The antibody Fv in this case covered a largely helical surface of a transposase from Bacillaceae. At its centre lay a stretch rich in lysine and arginine, interspersed with amide and aliphatic side chains, and beside it a smaller patch carrying an aspartate. All structures and binding effects described here were model predictions, and experiments might show otherwise.

Target sequence: MTPFGAKTQTAKLAAKQMLKNIQRIGRVAWDRTVRQYVDKLPISKSAKSTLKKYIAYQSLTEVLNVVIDFSGTITNALSKQFQKMGCPAWLADMAARALVTLLL

Starting design: VH: EVQLLESGPELVRLGASVKVSCKASGYTFTNSFMYWVKQSHGKSLEWIGYIDPEYGRTSYNQKFKGKATLTVDKSSSTAFMHLNSLTSEDSAVYYCAREPTYDYDDYGDEYWGQGTSVTVSS VL: DIVMTQAAPSVPVTPGESVSISCRSSKSLPPIGGKSLLYWFLQRPGQSPQLLIYRASNRASGVPDRFSGSGSGTAFTLRISKVEAEDVGVYYCMQLRYLPDTFGGGTKLDVK

Computed backbone of the complex, before any changes:
């Protein structure tokens, strides 16, 4: 058994937990949580808008159902998937870290 | 209006298998996770696992891994639980349950099946 | 696995009295989006469980306002004011914060 922080959990285990957590709190509560968290970040207004879009309930649900099959850590899997969707790498990393913080 | 209708009581032999069905109606079947619960006579409830009907993905309580298999048939809006290698400890009432949806409405409507009694005999 | 403990297996009450039912978790259940993923169910004799309280403090549809839930972290309480005869049954807490989901052992409300 190796002690891992939430950032180093496998994509499969973490994605299952994240999916259950967002389903259990629902779209309205999750999207509000995203707005509150992202609005406090020291990034541009346009970057905030983009980040909210990528991690909002519907987008995140689709992303998690893809990354659940990735090898590697949840953080790397999320970042790679957001980048494949057109998210710049620095923002994709920020999105992945936000999701680990908020859902794990 | 939401209804989960489980299959009828089962009397089965030691070592056999059983498949319990849970027919959903009154909502969009793929929008909610379905979970299964065991209740042995006079005992508490035990969570078996869930299935995401949209993707067929499951997660099991480790106690039931290898014992229970959860599947769905989207075309009939039906969830299934297969129990293998039955022993007397598997005799129980088994429930299917749908997690409530919380999108715009705080109605946490209950969505439990009526329960399926499984009795394992020698 | 998170163990949910309901210390009282049975609580006798007289109609019209108020009662509190306790539930403690072996690990803190931190909220997500301000919501504690802790539910309360009632199972009346011969029936399926029914949801009473979701997210620690929200009443499910059709549940009278004499039922209320509170708590956070590791300690949660279901309060029933002015108990009625039909409140008889077994009350279960359930945590949904961490997989696998787990139930408490139940508290039977014995209405005299």
């Amino acid at each position: 058994m190796t002690p891992f922080g939430a950032k180093t959990q496998t994509a499969k285990l973490a994605a299952k937990q994240m999916l259950k957590n967002i389903q259990r709190i629902g779209r309205v509560a999750w999207d509000r949580t995203v707005r509150q968290y992202v609005d406090k970040l020291p990034i541009s207004k346009s970057a905030k808008s983009t980040l909210k879009k990528y991690i909002a309930y519907q987008s995140l649900t689709e992303v998690l159902n893809v990354v659940i099959d990735f090898s590697g850590t949840i953080t790397n899997a999320l970042s790679k998937q957001f980048q494949k969707m057109g998210c710049p790498a620095w923002l994709a990393d920020m999105a992945a870290r936000a999701l680990v913080t908020l859902l794990l | 209006e939401v209804q989960l209708l489980e299959s009828g009581p089962e009397l089965v032999r030691l070592g056999a298998s059983v498949k319990v069905s849970c027919k959903a109606s009154g909502y969009t079947f793929t929008n909610s996770f379905m979970y299964w619960v065991k209740q042995s006579h006079g005992k508490s409830l035990e969570w078996i696992g869930y299935i995401d009907p949209e993707y067929g993905r499951t997660s099991y309580n480790q106690k039931f891994k290898g014992k229970a298999t959860l599947t769905v048939d989207k075309s009939s809006s039906t969830a299934f639980m297969h129990l293998n290698s039955l022993t007397s400890e598997d005799s129980a009432v088994y429930y299917c349950a749908r997690e409530p949806t919380y999108d715009y409405d705080d109605y946490g409507d209950e969505y439990w099946g009526q329960g399926t009694s499984v009795t394992v005999s020698s | 696995d998170i163990v949910m403990t309901q210390a009282a297996p049975s609580v006798p009450v007289t109609p019209g009295e108020s009662v509190s039912i306790s539930c403690r978790s072996s690990k803190s259940l931190p909220p997500i989006g301000g919501k504690s993923l802790l539910y309360w169910f009632l199972q009346r004799p011969g029936q399926s469980p029914q949801l009473l309280i979701y997210r620690a403090s929200n009443r499910a549809s059709g549940v009278p306002d004499r039922f209320s839930g509170s708590g956070s972290g590791t300690a949660f309480t279901l309060r029933i004011s002015k108990v009625e005869a039909e409140d008889v049954g077994v009350y279960y807490c359930m945590q949904l914060r961490y997989l696998p989901d787990t139930f408490g052992g139940g508290t039977k409300l014995d209405v005299k």

Numbering runs sequentially along each chain rather than following an antibody scheme. H: and L: mark the binder's heavy and light chains, and residues without a prefix belong to the target. Each variant was built on the running best and compared with it.

## Variant 1: L:Asp101Glu

Assessment of L:Asp101Glu suggested poorer binding. The aspartate, in CDR-L3, had formed a salt bridge with Arg24; with glutamate, the complex could not be modelled reliably. Since the charge was conserved, the extra methylene may have misplaced the carboxylate.

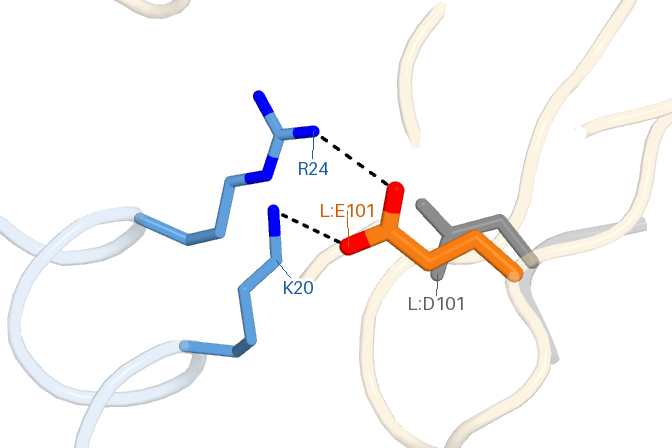
L:Asp101Glu near Lys20 and Arg24, with the old side chain in gray, the new in orange and target residues in blue. Dashes in these pictures mark polar contacts in a single prediction; the description keeps to bonds found in a majority of the models.

## Variant 2: L:Tyr98Phe

The prediction for L:Tyr98Phe was probably no real difference in affinity. This CDR-L3 tyrosine only grazed Gln17, and phenylalanine brushed Gln17 and Leu104. The hydroxyl seemed to contribute little at this stage, and the tyrosine stayed.

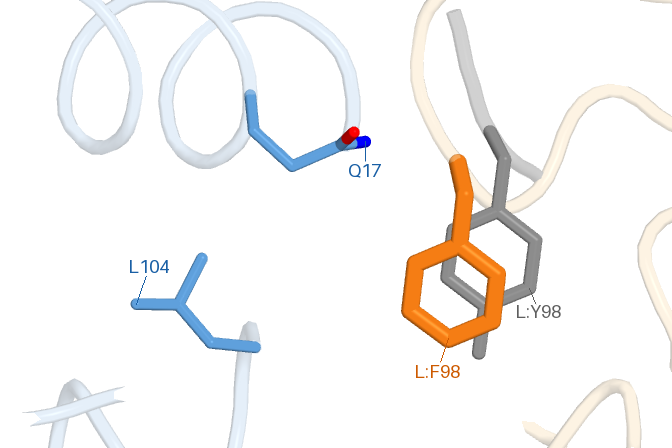
L:Tyr98Phe with Gln17 and Leu104.

## Variant 3: L:Leu99Thr

L:Leu99Thr tended to worsen predicted binding. The CDR-L3 leucine had rested against Gln17 and Lys20 while its backbone hydrogen-bonded to Gln17. Threonine left the binding mode uncertain, perhaps because a shorter, β-branched side chain could not cover the aliphatic stems of those residues.

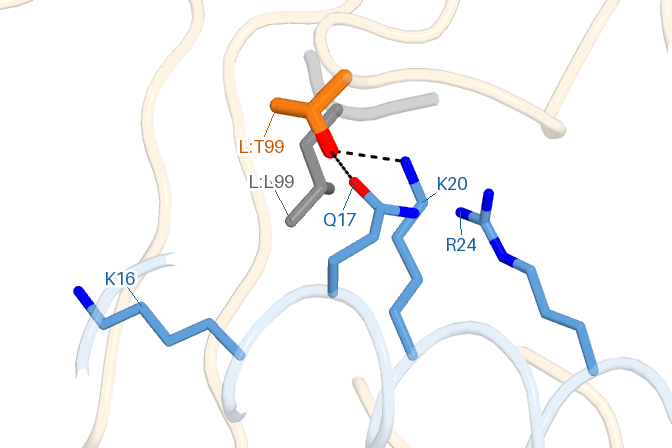
L:Leu99Thr with Lys16, Gln17, Lys20 and Arg24.

## Variant 4: L:Leu37Asp

Here L:Leu37Asp lowered predicted binding. The CDR-L1 leucine had lain against Arg24, and the variant gave no dependable model. An acid might seem a natural partner for arginine, but this position probably served as a nonpolar wall, where a carboxylate would be costly to desolvate.

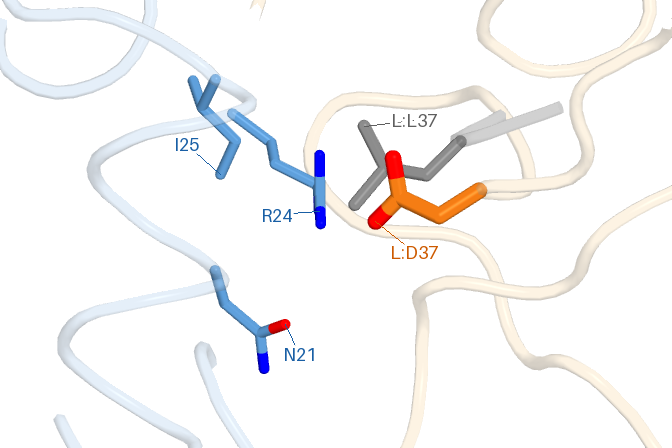
L:Leu37Asp with Asn21, Arg24 and Ile25.

## Variant 5: H:Ser59Ala, H:Tyr102Ile and L:Ile32Leu

Modelling H:Ser59Ala, H:Tyr102Ile and L:Ile32Leu together suggested far poorer binding. H:Ser59 in CDR-H2 had skimmed Lys16, H:Tyr102 in CDR-H3 had leaned on Arg24, and L:Ile32 in CDR-L1 had fitted against Asn21 and Ile25. No convincing arrangement emerged, and the loss could not be assigned to any one substitution.

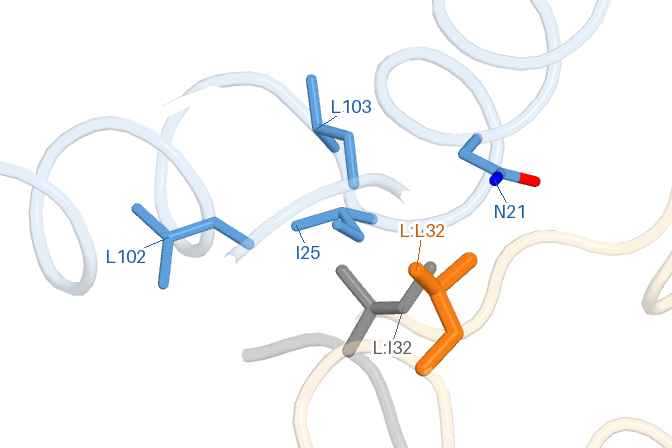
L:Ile32Leu with Asn21, Ile25, Leu102 and Leu103.

## Variant 6: H:Phe33Arg

The computed verdict on H:Phe33Arg was a probable loss in affinity. The CDR-H1 phenylalanine had packed against Lys20. Arginine kept that contact and added packing and a hydrogen bond with Gln23, while H:Arg57 gained a hydrogen bond to Asn65 and L:Ile32 reached Leu103. These gains did not explain the result; placing a positive charge beside Lys20 may have outweighed them.

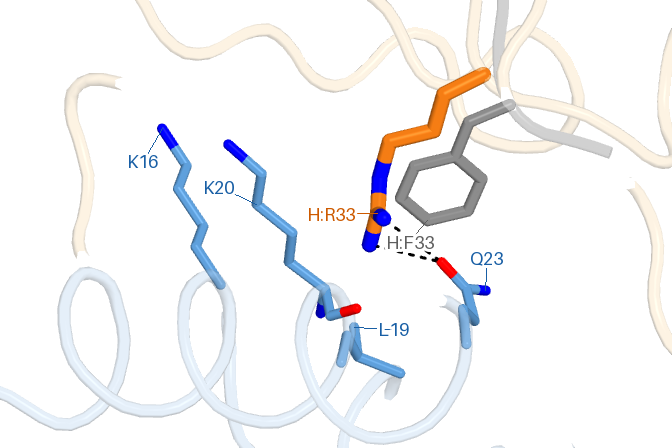
H:Phe33Arg with Lys16, Leu19, Lys20 and Gln23.

## Variant 7: L:Arg55Gln

L:Arg55Gln tended to leave predicted binding alone. The CDR-L2 arginine had hydrogen-bonded to the backbone of Arg24 and Ile25 and touched Ile25. Glutamine kept only the bond to Arg24, while L:Lys35 settled against Ile25, possibly compensating. The arginine was retained.

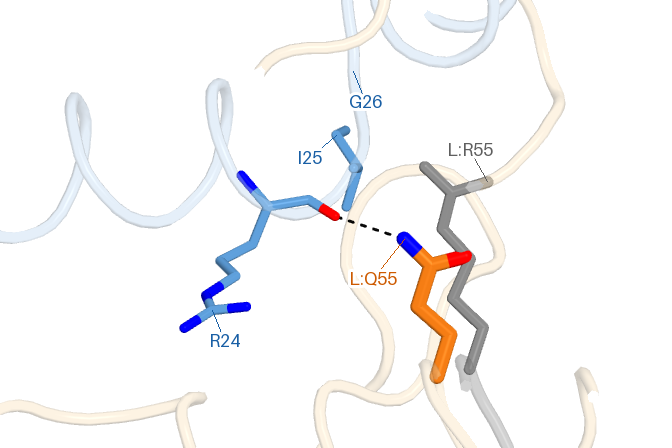
L:Arg55Gln with Arg24, Ile25 and Gly26.

## Variant 8: L:Leu99Val

Here L:Leu99Val sharply lowered predicted binding. No trustworthy model emerged to replace the one in which leucine met Gln17 and Lys20. Valine resembles threonine in shape but is nonpolar, so the shared difficulty was more likely short reach or β-branching than polarity.

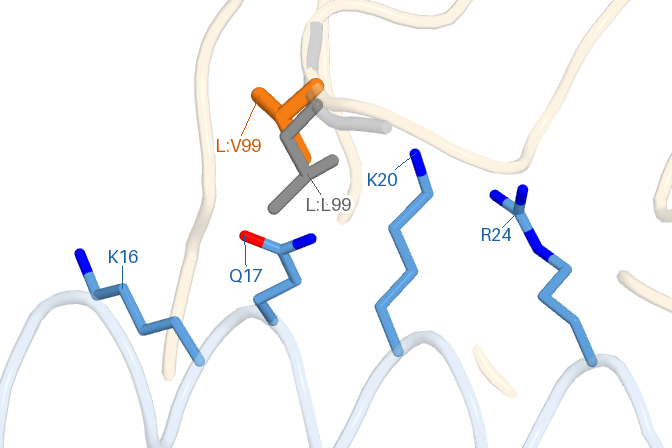
L:Leu99Val with Lys16, Gln17, Lys20 and Arg24.

## Variant 9: L:Leu96Val

Assessment of L:Leu96Val suggested better binding. Both residues at this CDR-L3 position packed against Arg24, though valine lacked leucine's backbone hydrogen bond to it. Meanwhile H:Glu110 gained a salt bridge with Arg24, H:Tyr102 met Gln23, and L:Ile32 met Leu103. The smaller side chain may have let Arg24 settle more favorably among the binder's acids. This variant became the running best.

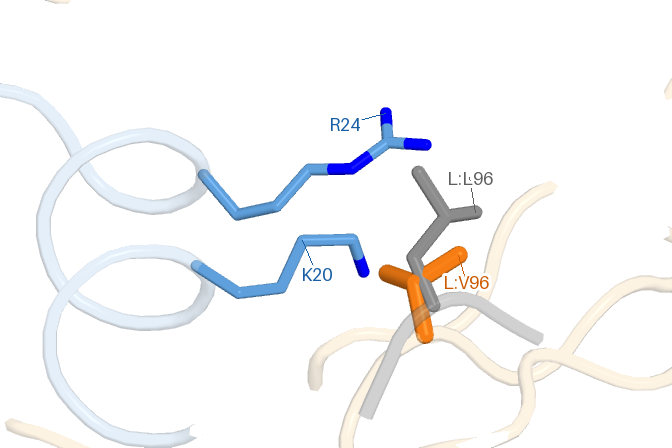
L:Leu96Val with Lys20 and Arg24.

## Variant 10: L:Lys35Ile

The prediction for L:Lys35Ile was a probable gain in affinity. This CDR-L1 lysine made no lasting contact in the running best and had sat near the like-charged Arg32 in the starting design. Isoleucine packed against Ile25, and H:Arg57 gained a hydrogen bond to Asn65. Exchanging an unpaired charge for a hydrophobic contact plausibly helped, and the substitution was carried forward.

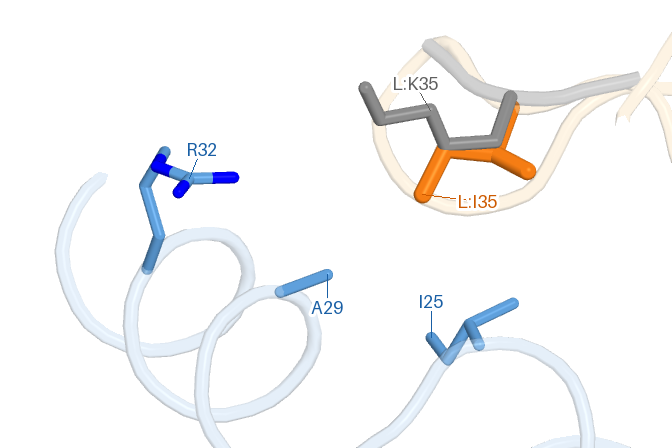
L:Lys35Ile with Ile25, Ala29 and Arg32.

## Variant 11: L:Arg97Leu

L:Arg97Leu greatly worsened predicted binding. The CDR-L3 arginine had hydrogen-bonded through its own backbone to Gln17 and through its side chain to the backbone of Leu104, the target's last residue. Leucine cannot make the latter bond, which may be why the binder could no longer be placed with confidence.

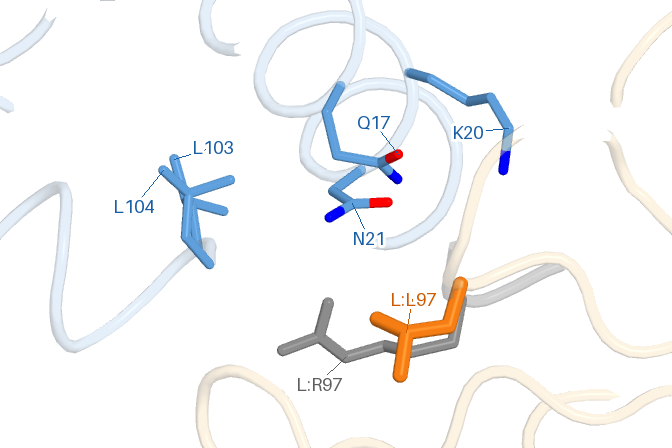
L:Arg97Leu with Gln17, Lys20, Asn21, Leu103 and Leu104.

## Variant 12: L:Leu99Val revisited

Here L:Leu99Val, on the updated running best, lowered predicted binding. Leucine by now spanned Lys16, Gln17 and Lys20. Valine preserved the backbone hydrogen bond to Gln17 but packed only against Lys20, supporting the inference that this position needed leucine's reach.

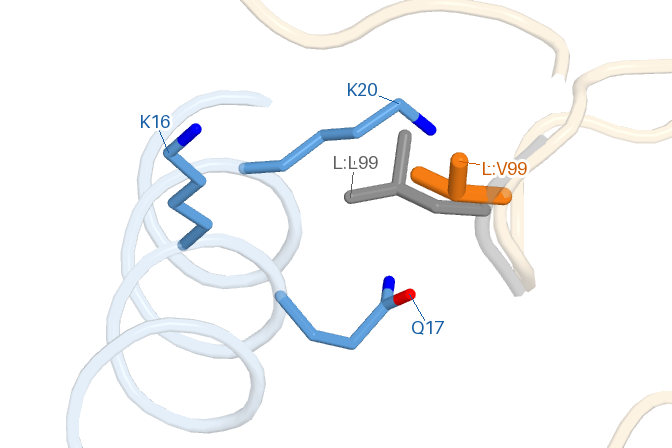
L:Leu99Val with Lys16, Gln17 and Lys20.

## Variant 13: H:Thr58Asp, H:Ser59Gly and H:Asp106Glu

Modelling H:Thr58Asp, H:Ser59Gly and H:Asp106Glu together suggested better binding. In CDR-H2, H:Asp58 kept threonine's backbone hydrogen bond to Lys16, and H:Gly59 grazed that lysine as serine had. In CDR-H3, neither acid at H:106 held a contact, but H:Pro100 gained a backbone hydrogen bond to Gln23. Added negative charge may have suited this basic surface, although no substitution could be credited alone. All three entered the running best.

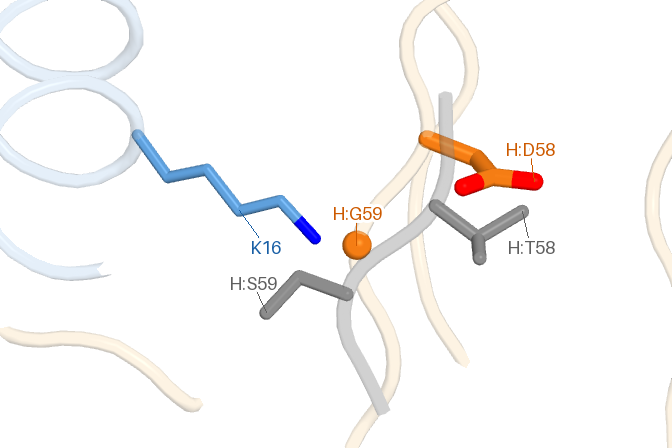
H:Thr58Asp and H:Ser59Gly with Lys16.

## Variant 14: L:Ile32Tyr

The computed verdict on L:Ile32Tyr was a large loss in affinity. Isoleucine had nestled among Asn21, Ile25 and Leu103, whereas tyrosine yielded no credible model of the complex. The site was probably shaped closely around isoleucine and too tight for a phenolic ring.

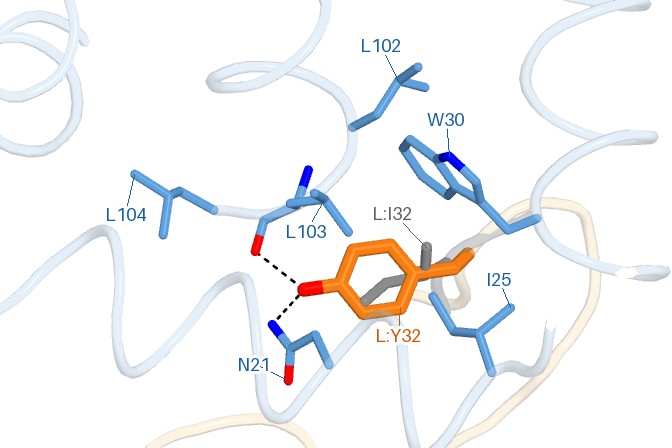
L:Ile32Tyr with Asn21, Ile25, Trp30, Leu102, Leu103 and Leu104.

## Variant 15: H:Phe33Ile

H:Phe33Ile tended to leave predicted binding unchanged. Phenylalanine had packed against Lys20 and Gln23, which isoleucine hardly reached. L:Val96 gained a backbone hydrogen bond to Arg24, but H:Glu99 lost its packing there, H:Glu110 its salt bridge, and H:Pro100 its bond to Gln23. The contacts did not explain why so much loss mattered so little. Phenylalanine stayed.

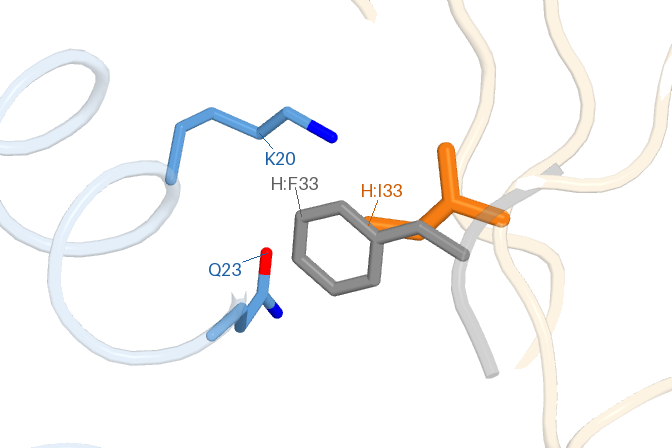
H:Phe33Ile with Lys20 and Gln23.

## Variant 16: H:Tyr102Arg

Here H:Tyr102Arg kept predicted binding steady. The CDR-H3 tyrosine by this stage lay against the target's Tyr57, and arginine did the same. An aromatic ring seemed unnecessary for that contact, but the substitution brought no advantage and was not kept.

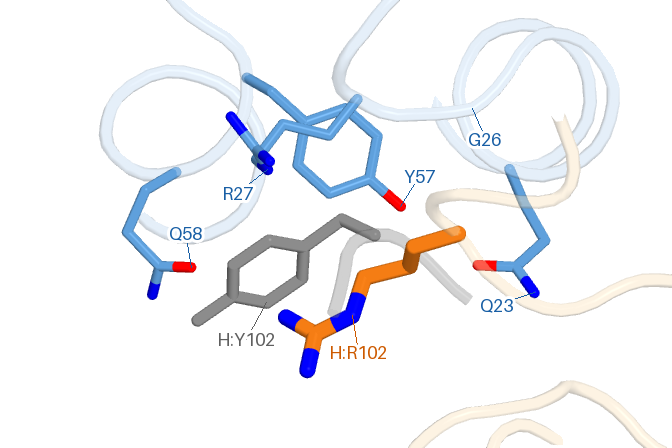
H:Tyr102Arg with Gln23, Gly26, Arg27, Tyr57 and Gln58.

## Variant 17: H:Tyr35Gly

Assessment of H:Tyr35Gly suggested unchanged binding. The CDR-H1 tyrosine had only a glancing contact with Arg24; glycine had no persistent one, while H:Asp103 came to rest against Arg27. The ring apparently added little to recognition, though it remained in the running best.

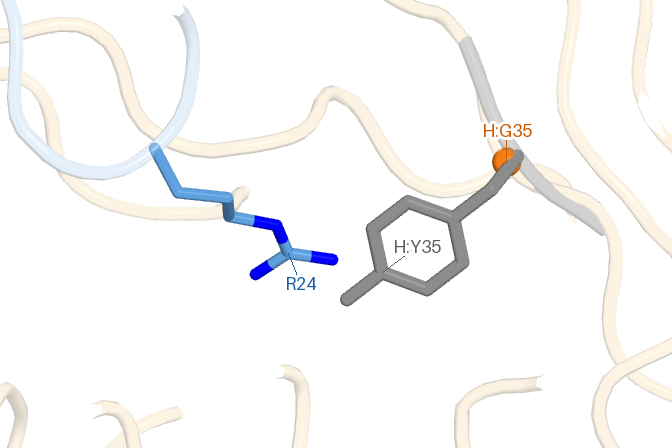
H:Tyr35Gly with Arg24.

## Variant 18: H:Tyr102Lys

The prediction for H:Tyr102Lys was a probable gain in affinity. Lysine kept tyrosine's contact with Tyr57, added packing against Gln23, and formed a backbone-to-backbone hydrogen bond with Arg27. Since arginine had made no difference, positive charge alone was an unlikely cause; the slimmer lysine may have let the loop approach more closely. This variant became the running best.

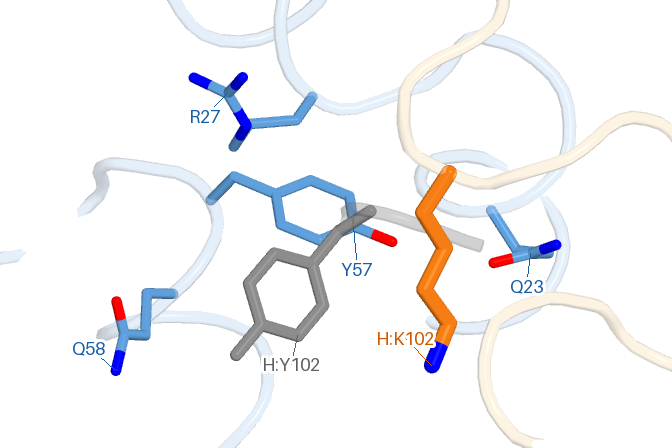
H:Tyr102Lys with Gln23, Arg27, Tyr57 and Gln58.

## The resulting design

The best design overall carried L:Leu96Val, L:Lys35Ile, H:Thr58Asp, H:Ser59Gly, H:Asp106Glu and H:Tyr102Lys. It was predicted to bind far better than the starting design, through a confidently modelled interface.

Final design: VH: EVQLLESGPELVRLGASVKVSCKASGYTFTNSFMYWVKQSHGKSLEWIGYIDPEYGRDGYNQKFKGKATLTVDKSSSTAFMHLNSLTSEDSAVYYCAREPTKDYDEYGDEYWGQGTSVTVSS VL: DIVMTQAAPSVPVTPGESVSISCRSSKSLPPIGGISLLYWFLQRPGQSPQLLIYRASNRASGVPDRFSGSGSGTAFTLRISKVEAEDVGVYYCMQVRYLPDTFGGGTKLDVK

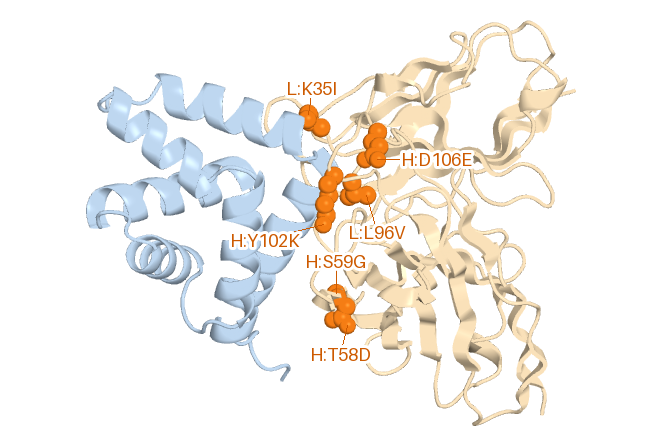
The whole final complex, with the target in pale blue, the binder in pale orange and side chains that differ from the start as orange spheres.

The predictions favored a binder that met the target's basic residues with well-placed acids and covered their stems with nonpolar groups. H:Glu99 bridged Lys20 and Arg24, H:Glu110 paired with Arg24, L:Asp101 now paired with Lys20, and H:Asp103 paired with Arg27. Around these, the models preferred a compact valine at L:96, leucine at L:37 and L:99, and an uncharged hydrophobic residue at H:33.

Toward the edges, they favored isoleucine at L:32 and L:35 for the patch around Ile25 and Leu103, arginine at L:97 to reach the end of the target chain, and a slender lysine at H:102 against Gln23 and Tyr57. H:Arg57 held the smaller patch at Asn65, Ile68 and Asp69, although it was never varied.

The predictions argued against lengthening the acid at L:101, placing an acid at L:37 or arginine at H:33, shortening L:99 to a β-branched residue, putting a bulky ring at L:32, and removing the hydrogen-bonding side chain at L:97.